# Designing a minibinder for tail completion protein gp17

The target is tail completion protein gp17 from an unclassified Massilia.

Target sequence: MSVHVSVQAAVGALASGRVFPLVADEDTVVPYVVFQVVGGDPMSFISGDRPGKQERRVQFSVWAKTTLEAHAIAAQIETALCATAELQTEVLTIAVDAFDEVTKYRGARQDFYLFC

Starting binder sequence: NEMLRAMARMVERMMDRVLDAIEEAHEEKQRRDTPAVRRRIRELNRTLRALLRIYLALQRALQ

Predicted starting complex, target first:
């Protein structure tokens, strides 16, 4: 199962289902979530426990009208990822503030290691 | 049920192809942001959402 399918299964219902890989639709209503693979560990096969899986660094960007709303959704994402045992989630960063200069939306950005 | 598993694998391959196309469209948008590229991304995300809905329904049937 690809990382994108695994992430959508875990968090795809959050933000009213507005969870997109890499790039959101033009004019998407806030709040919405974009996620992207920003790194990975190709040595996951050496463990031998789950052939075909890799540890991947996945960055989640939550966009909303307010910083508080963005962080609330980021917390929901963290909870859902950690509750999905097969992902073996490691929280890599805290959720940090972000600002989209084009849309003027407020954001929260957080990175995780996911084994998928 | 082998039929349902085979269908799920086929849908997963289709989603992978759509994800590749989304990546290509995103790179194009970064180079040249046009209404055509924005429309293509919207259509690809719509297709991916439909495929994901089908995939999750197949997984539920396999439980």
């Amino acid at each position: 199962m690809s990382v994108h399918v695994s992430v959508q299964a875990a968090v795809g219902a959050l933000a009213s289902g507005r969870v997109f890989p890499l790039v959101a639709d033009e004019d998407t209503v806030v709040p919405y979530v974009v996620f992207q693979v920003v790194g990975g560990d190709p040595m996951s096969f050496i463990s031998g426990d789950r052939p075909g899986k890799q540890e991947r660094r996945v960055q989640f960007s939550v966009w909303a009208k307010t910083t508080l709303e963005a962080h609330a959704i980021a917390a929901q994402i963290e909870t859902a990822l950690c509750a999905t045992a097969e992902l073996q989630t490691e929280v890599l960063t805290i959720a940090v503030d972000a600002f989209d200069e084009v849309t003027k939306y407020r954001g929260a950005r957080q990175d995780f290691y996911l084994f998928c | 049920n082998e039929m349902l598993r085979a269908m799920a694998r086929m849908v997963e391959r289709m989603m992978d192809r759509v994800l590749d196309a989304i990546e290509e469209a995103h790179e194009e948008k970064q180079r040249r942001d046009t209404p055509a590229v924005r429309r293509r991304i919207r259509e690809l995300n719509r297709t991916l959402r439909a495929l994901l809905r089908i995939y999750l329904a197949l997984q539920r049937a396999l439980q």

All structures and effects on binding described here are computed, and none has been tested experimentally.

## Round 1

What happens when the starting binder, our first parent sequence, takes E12D, I22W, E23Q and H26F in helix 1?

Result: The combination is expected to reduce affinity greatly. In the parent, Glu12 hydrogen bonds to the backbone of target Met1 and Ser2, while Glu23 and His26 rest on the target's Leu22–Val23 stretch, which Ile22 only grazes. The variant has no reliable pose, so neither the shorter acid nor any other change can be singled out.

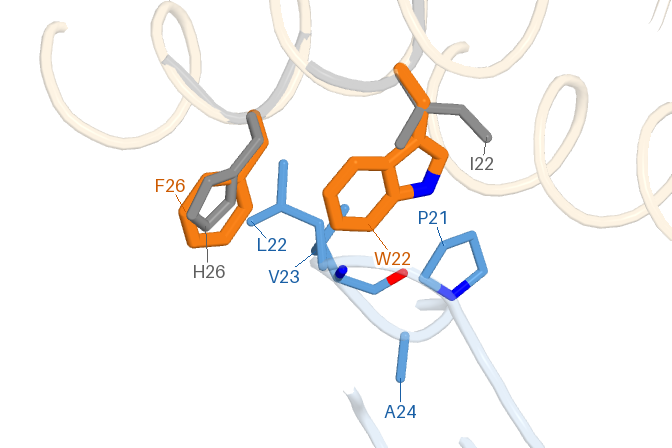
I22W and H26F are overlaid on the parent pose near target Pro21 to Ala24, with old side chains gray, new ones orange and target residues blue. Dashes in these pictures mark polar contacts in a single prediction; some don't hold up in repeat predictions, and the text doesn't count them.

## Round 2

How does the binder fare with M15I and L19R in helix 1, plus N45H and Y55I in helix 2?

Result: It scores below the parent sequence and cannot be placed with confidence. Originally, binder Met15 and Tyr55 touch target Val5, Leu19 meets target His4 and Pro21, and Asn45 hydrogen bonds to target Asp25 and the Val23 backbone. A charge at 19 or altered bonding geometry at 45 could each be costly.

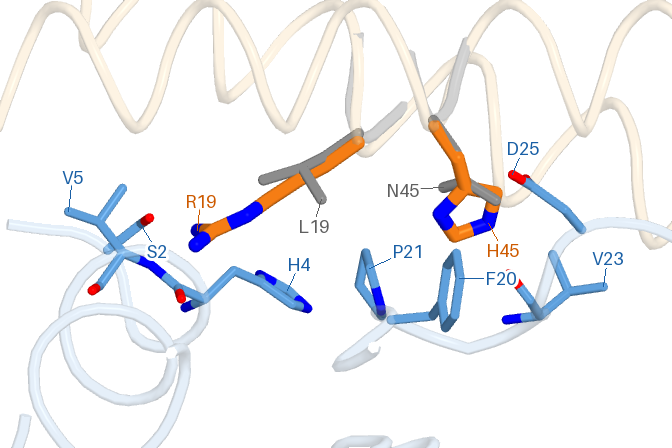
N45H and L19R are superimposed on the parent pose beside target His4, Pro21, Val23 and Asp25.

## Round 3

What does H26I do by itself?

Result: It is predicted to impair binding severely. Binder His26 lies against target Leu22 and Val23, so a hydrophobic replacement sounds reasonable, yet no dependable pose emerges. Isoleucine branches right beside the backbone, and that shape may fit poorly here.

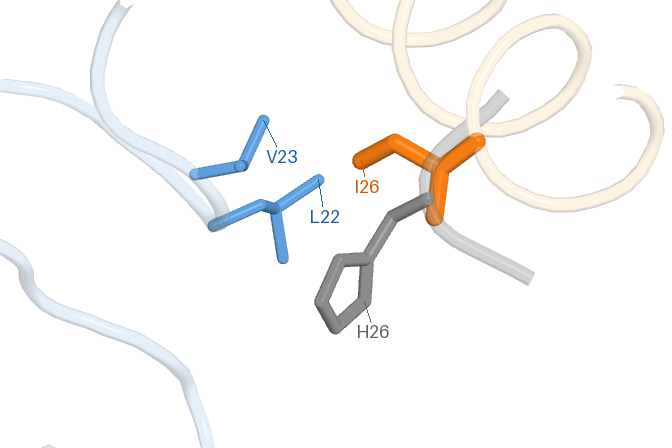
H26I is shown beside target Leu22 and Val23.

## Round 4

Where do M15H, L19F and H26A in helix 1, with Q59K in helix 2, take the design?

Result: They are predicted to boost binding greatly, and the variant becomes the parent sequence. Where binder Met15 touched only target Val5, His15 also meets target His4 and hydrogen bonds to Gln8. Binder Phe19 retains leucine's contacts with target His4 and Pro21 and reaches Leu22 as well.

Binder Ala26 still touches target Leu22 and Val23, and position 59 has no lasting contact before or after. Binder Glu12 settles against target Ser2 and Val5, although its bond to target Met1 goes, as does Tyr55's contact there. The new rings plausibly help through broader packing and polar pairing, but this round cannot apportion credit.

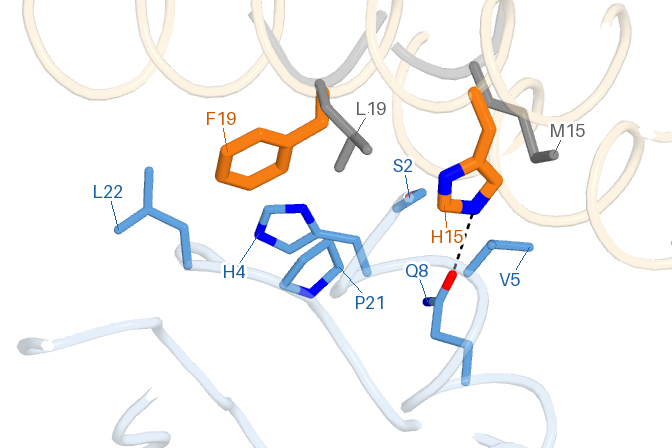
L19F and M15H appear with target His4, Val5, Gln8, Pro21 and Leu22.

## Round 5

What would you expect from I22D in helix 1 with R38N, R42Y and L52E in helix 2?

Result: The variant scores far below the new parent, and its placement is uncertain. In the parent, Arg38, Arg42 and Leu52 lean on target Glu26, Asp25 and Gln8, respectively. Removing arginines while adding acids probably suits the target's acidic loop poorly, though the effects cannot be separated.

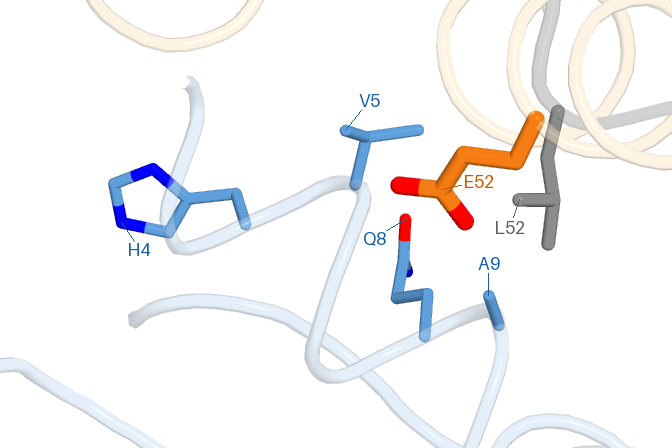
L52E is laid onto the parent pose near target His4, Val5, Gln8 and Ala9.

## Round 6

How does the binder respond to a smaller polar residue, through E12S?

Result: A large reduction in affinity is expected. Binder Glu12 sits against target Ser2 and Val5 and hydrogen bonds to the Ser2 backbone. Serine is uncharged and may be too short to do this, although there is no trustworthy pose to confirm the idea.

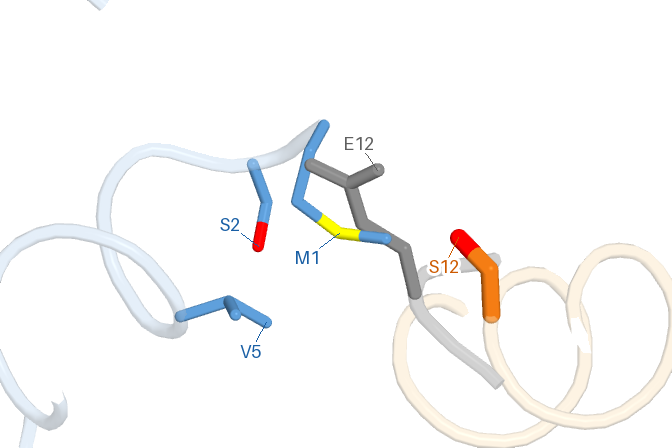
E12S is drawn with target Met1, Ser2 and Val5.

## Round 7

What follows from R42L in helix 2?

Result: The mutation is predicted to diminish binding sharply. Leucine touches target Asp25 just as arginine did, so the contacts do not explain the drop. One possibility is that positive charge near target Asp25, Glu26 and Asp27 helps even without a direct salt bridge.

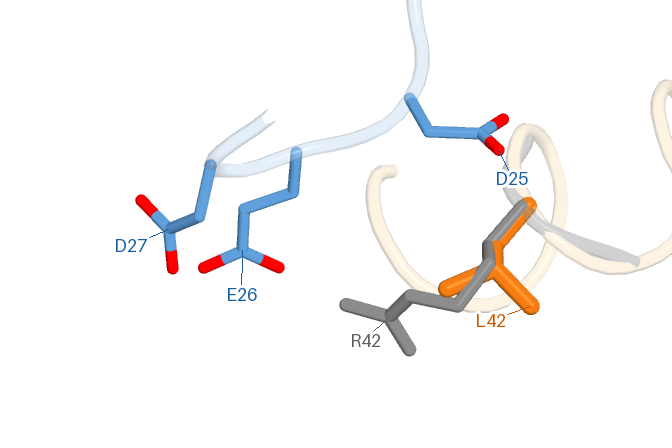
R42L is shown near target Asp25, Glu26 and Asp27.

## Round 8

What if the aromatic mutations E12Y, F19Y, I41Y and N45F arrive together?

Result: This design scores far below the parent sequence, with no convincing bound arrangement. Phenylalanine's side chain cannot reproduce binder Asn45's hydrogen bonds, and tyrosine may be too bulky where binder Ile41 met target Val23. Losing binder Glu12 could also contribute.

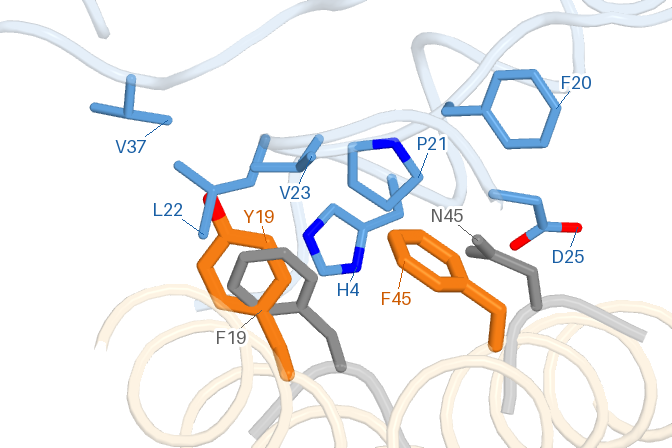
N45F and F19Y appear among target His4, Phe20, Pro21, Leu22, Val23 and Asp25.

## Round 9

Which way do H15E, F19H, N45K and Y55L move the prediction?

Result: Together they are expected to reduce affinity substantially. With no reliable pose, any explanation is tentative. Binder Glu15 would lack the ring that lay against target His4 and Val5, and Lys45, though opposite in charge to target Asp25, may be too long to copy asparagine's bond to the target backbone.

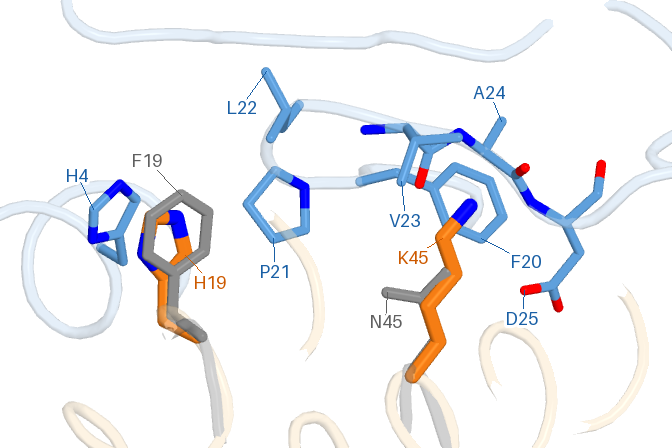
N45K and F19H are overlaid on the parent pose beside target His4 and Phe20 to Asp25.

## Round 10

What comes of lengthening an acid in helix 1 with D16E?

Result: This mutation is expected to enhance affinity, and it joins the parent sequence. Binder Asp16 touched and hydrogen bonded to target Ser2. Glu16 gives up the packing but bonds to both Ser2 and His4 of the target. The extra methylene seems to bring another partner within reach of the same charge.

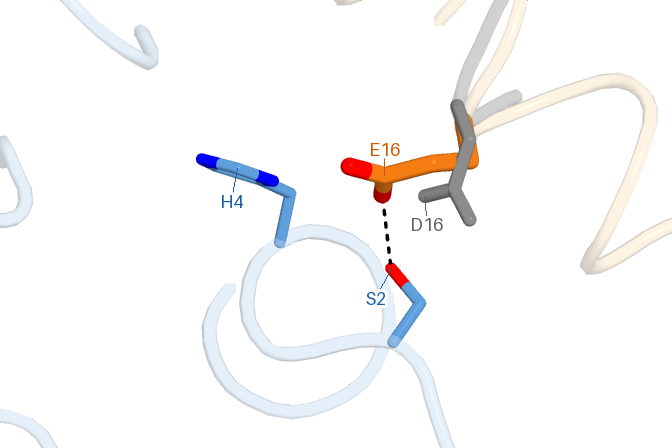
D16E is shown with target Ser2 and His4.

## Round 11

How does a flexible hydrophobic chain, introduced by F19M, compare with the ring?

Result: Methionine is predicted to impair binding. It stays in touch with target His4 and Pro21 but loses Leu22, and binder Glu16 no longer bonds to target His4. The broad ring may both span this patch and steady the neighboring polar contact.

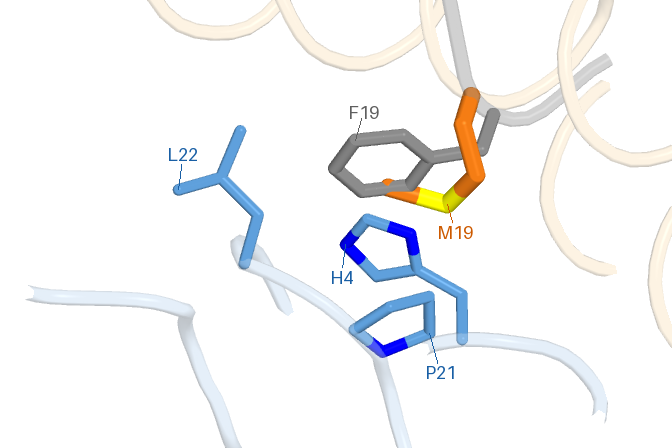
F19M is drawn against target His4, Pro21 and Leu22.

## Round 12

What is the effect of R38H, early in helix 2?

Result: The variant scores about level with the parent sequence, which keeps Arg38. Either side chain rests against target Glu26. The starting design's salt bridge here is already absent in this parent, which may be why arginine can be replaced.

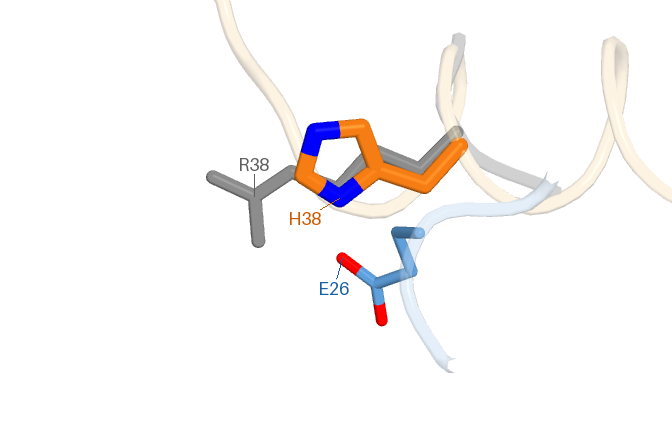
R38H appears next to target Glu26.

## Round 13

What happens when L52I exchanges leucine for its isomer in helix 2?

Result: Predicted binding is essentially unchanged, and Leu52 stays. Packing shifts from target Gln8 and Ala9 to Val5 and Gln8, while binder Tyr55 picks up target Ala9. Binder Glu12 and Glu16 lose their bonds to target Ser2, so gains and losses may roughly cancel.

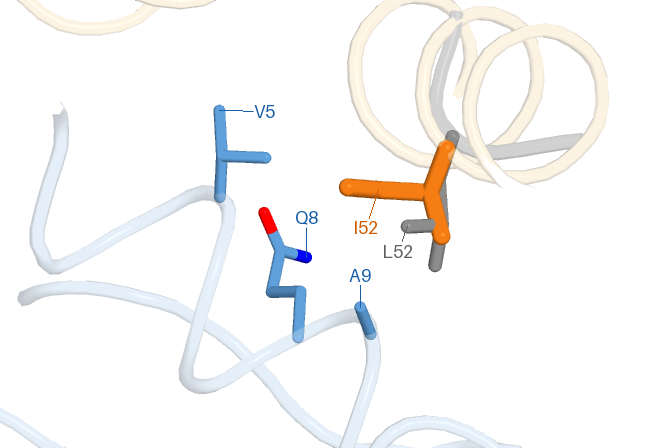
L52I is shown with target Val5, Gln8 and Ala9.

## Round 14

What if H15M restores the starting residue at this helix 1 position?

Result: The reversal is predicted to diminish binding greatly. Methionine touches only target Val5, giving up the His4 contact and the Gln8 hydrogen bond. Contacts around target Ser2 also rearrange, and a new salt bridge from binder Arg49 to target Asp25 does not compensate. This isolates a mutation from round 4 and supports the value of His15 in the current parent.

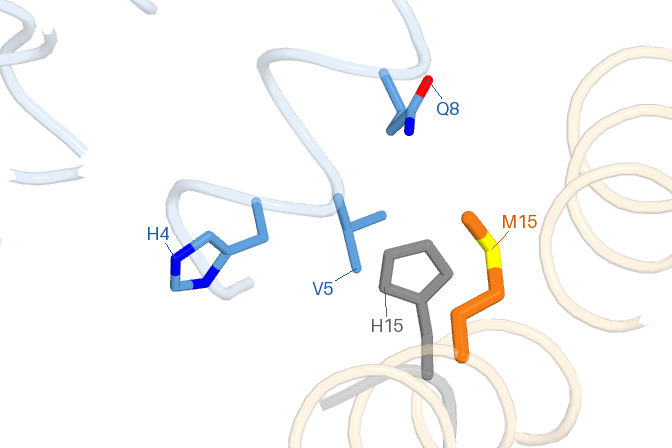
H15M is drawn beside target His4, Val5 and Gln8.

## Round 15

How do E12P, F19L, R42L and Y55W act in combination?

Result: They score far below the parent sequence, leaving the binding mode unresolved. Proline removes binder Glu12's link to the target Ser2 backbone and may distort helix 1. R42L was already costly alone, however, and the changes facing target Pro21 and Val5 may add to the loss.

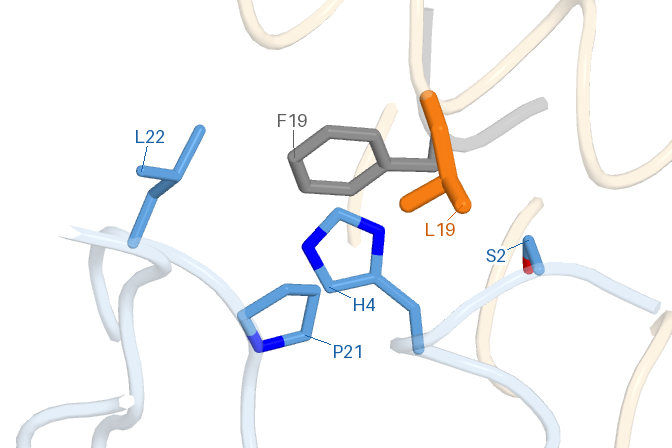
F19L appears with target Ser2, His4, Pro21 and Leu22.

## Round 16

What does I41T, a change between branched side chains in helix 2, bring?

Result: Affinity is expected to be much reduced, and the model finds no secure pose. Binder Ile41 makes a hydrophobic contact with target Val23. Threonine is smaller and carries a hydroxyl, so it probably covers that valine less well.

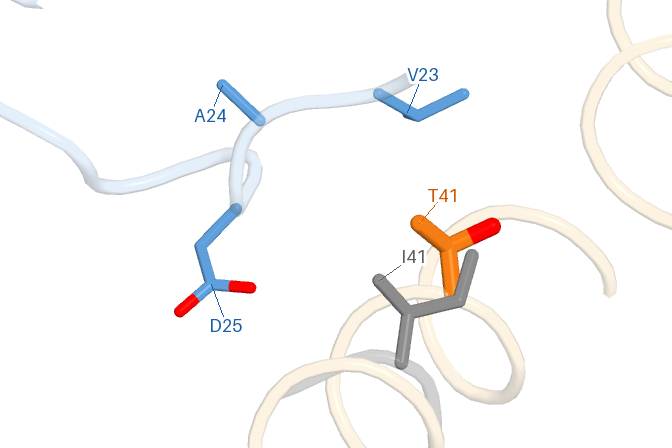
I41T is shown near target Val23, Ala24 and Asp25.

## Round 17

How does the design respond to L48A in helix 2?

Result: Alanine is predicted to impair binding markedly. Binder Leu48 rested on target Pro21, whereas Ala48 has no consistent partner. Binder His15 also loses target His4 and Gln8, suggesting that the interface shifts. New salt bridges from binder Arg42 and Arg49 to target Glu26 and Asp25 fail to offset the loss.

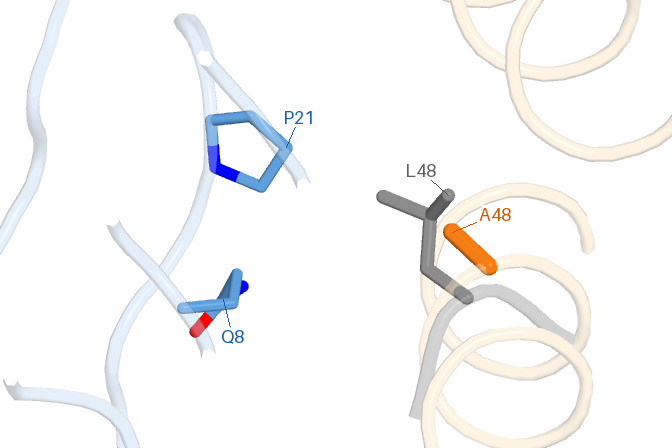
L48A is drawn with target Gln8 and Pro21.

## Round 18

What does F19L do on its own?

Result: It scores far below the parent sequence. Like methionine, leucine retains target His4 and Pro21 but misses Leu22. Binder Ile22 now touches that leucine, yet binder Glu12 and His15 lose packing at the target's N-terminal end. Both single replacements suggest that the breadth of the Phe19 ring matters.

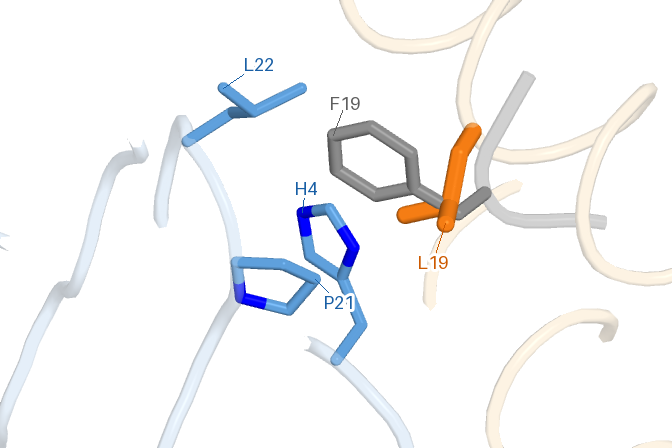
F19L is shown against target His4, Pro21 and Leu22.

## What does this target want from a binder?

The best design carries M15H, D16E, L19F, H26A and Q59K, and is predicted to improve binding greatly over the start.

Final binder sequence: NEMLRAMARMVERMHERVFDAIEEAAEEKQRRDTPAVRRRIRELNRTLRALLRIYLALKRALQ

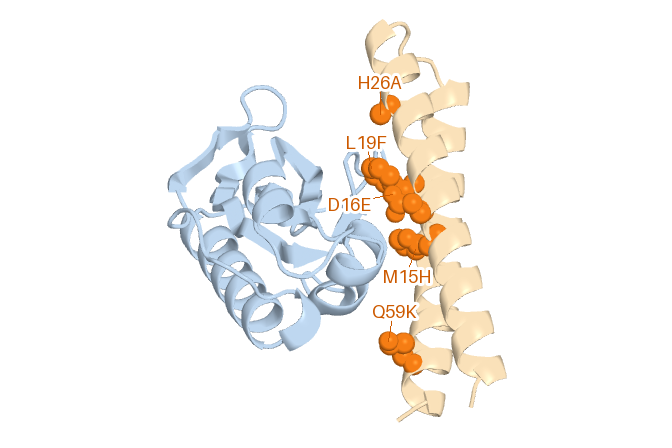
The final complex shows the target in pale blue and the binder in pale orange, with side chains changed from the start as orange spheres.

On binder helix 1, the predictions favor glutamates at 12 and 16 that reach target Ser2 and, from 16, His4. They prefer histidine at 15, which combines packing with a hydrogen bond to target Gln8, and phenylalanine at 19, spanning target His4, Pro21 and Leu22. Alanine is accommodated at 26, though neither it nor Lys59 is tested alone.

On helix 2, they favor hydrophobic Ile41 and Leu48 against target Val23 and Pro21, and Arg42 beside the target's acidic loop. Binder Asn45 appears well suited to bonding with that loop, but is only ever changed alongside other residues. Positions 38 and 52 tolerate histidine and isoleucine, respectively.

The predictions disfavor isoleucine at 26, smaller side chains at 12, 41 or 48, leucine at 42, and loss of the rings at 15 or 19. In these models, new salt bridges elsewhere do not make up for losing a well-fitted side chain.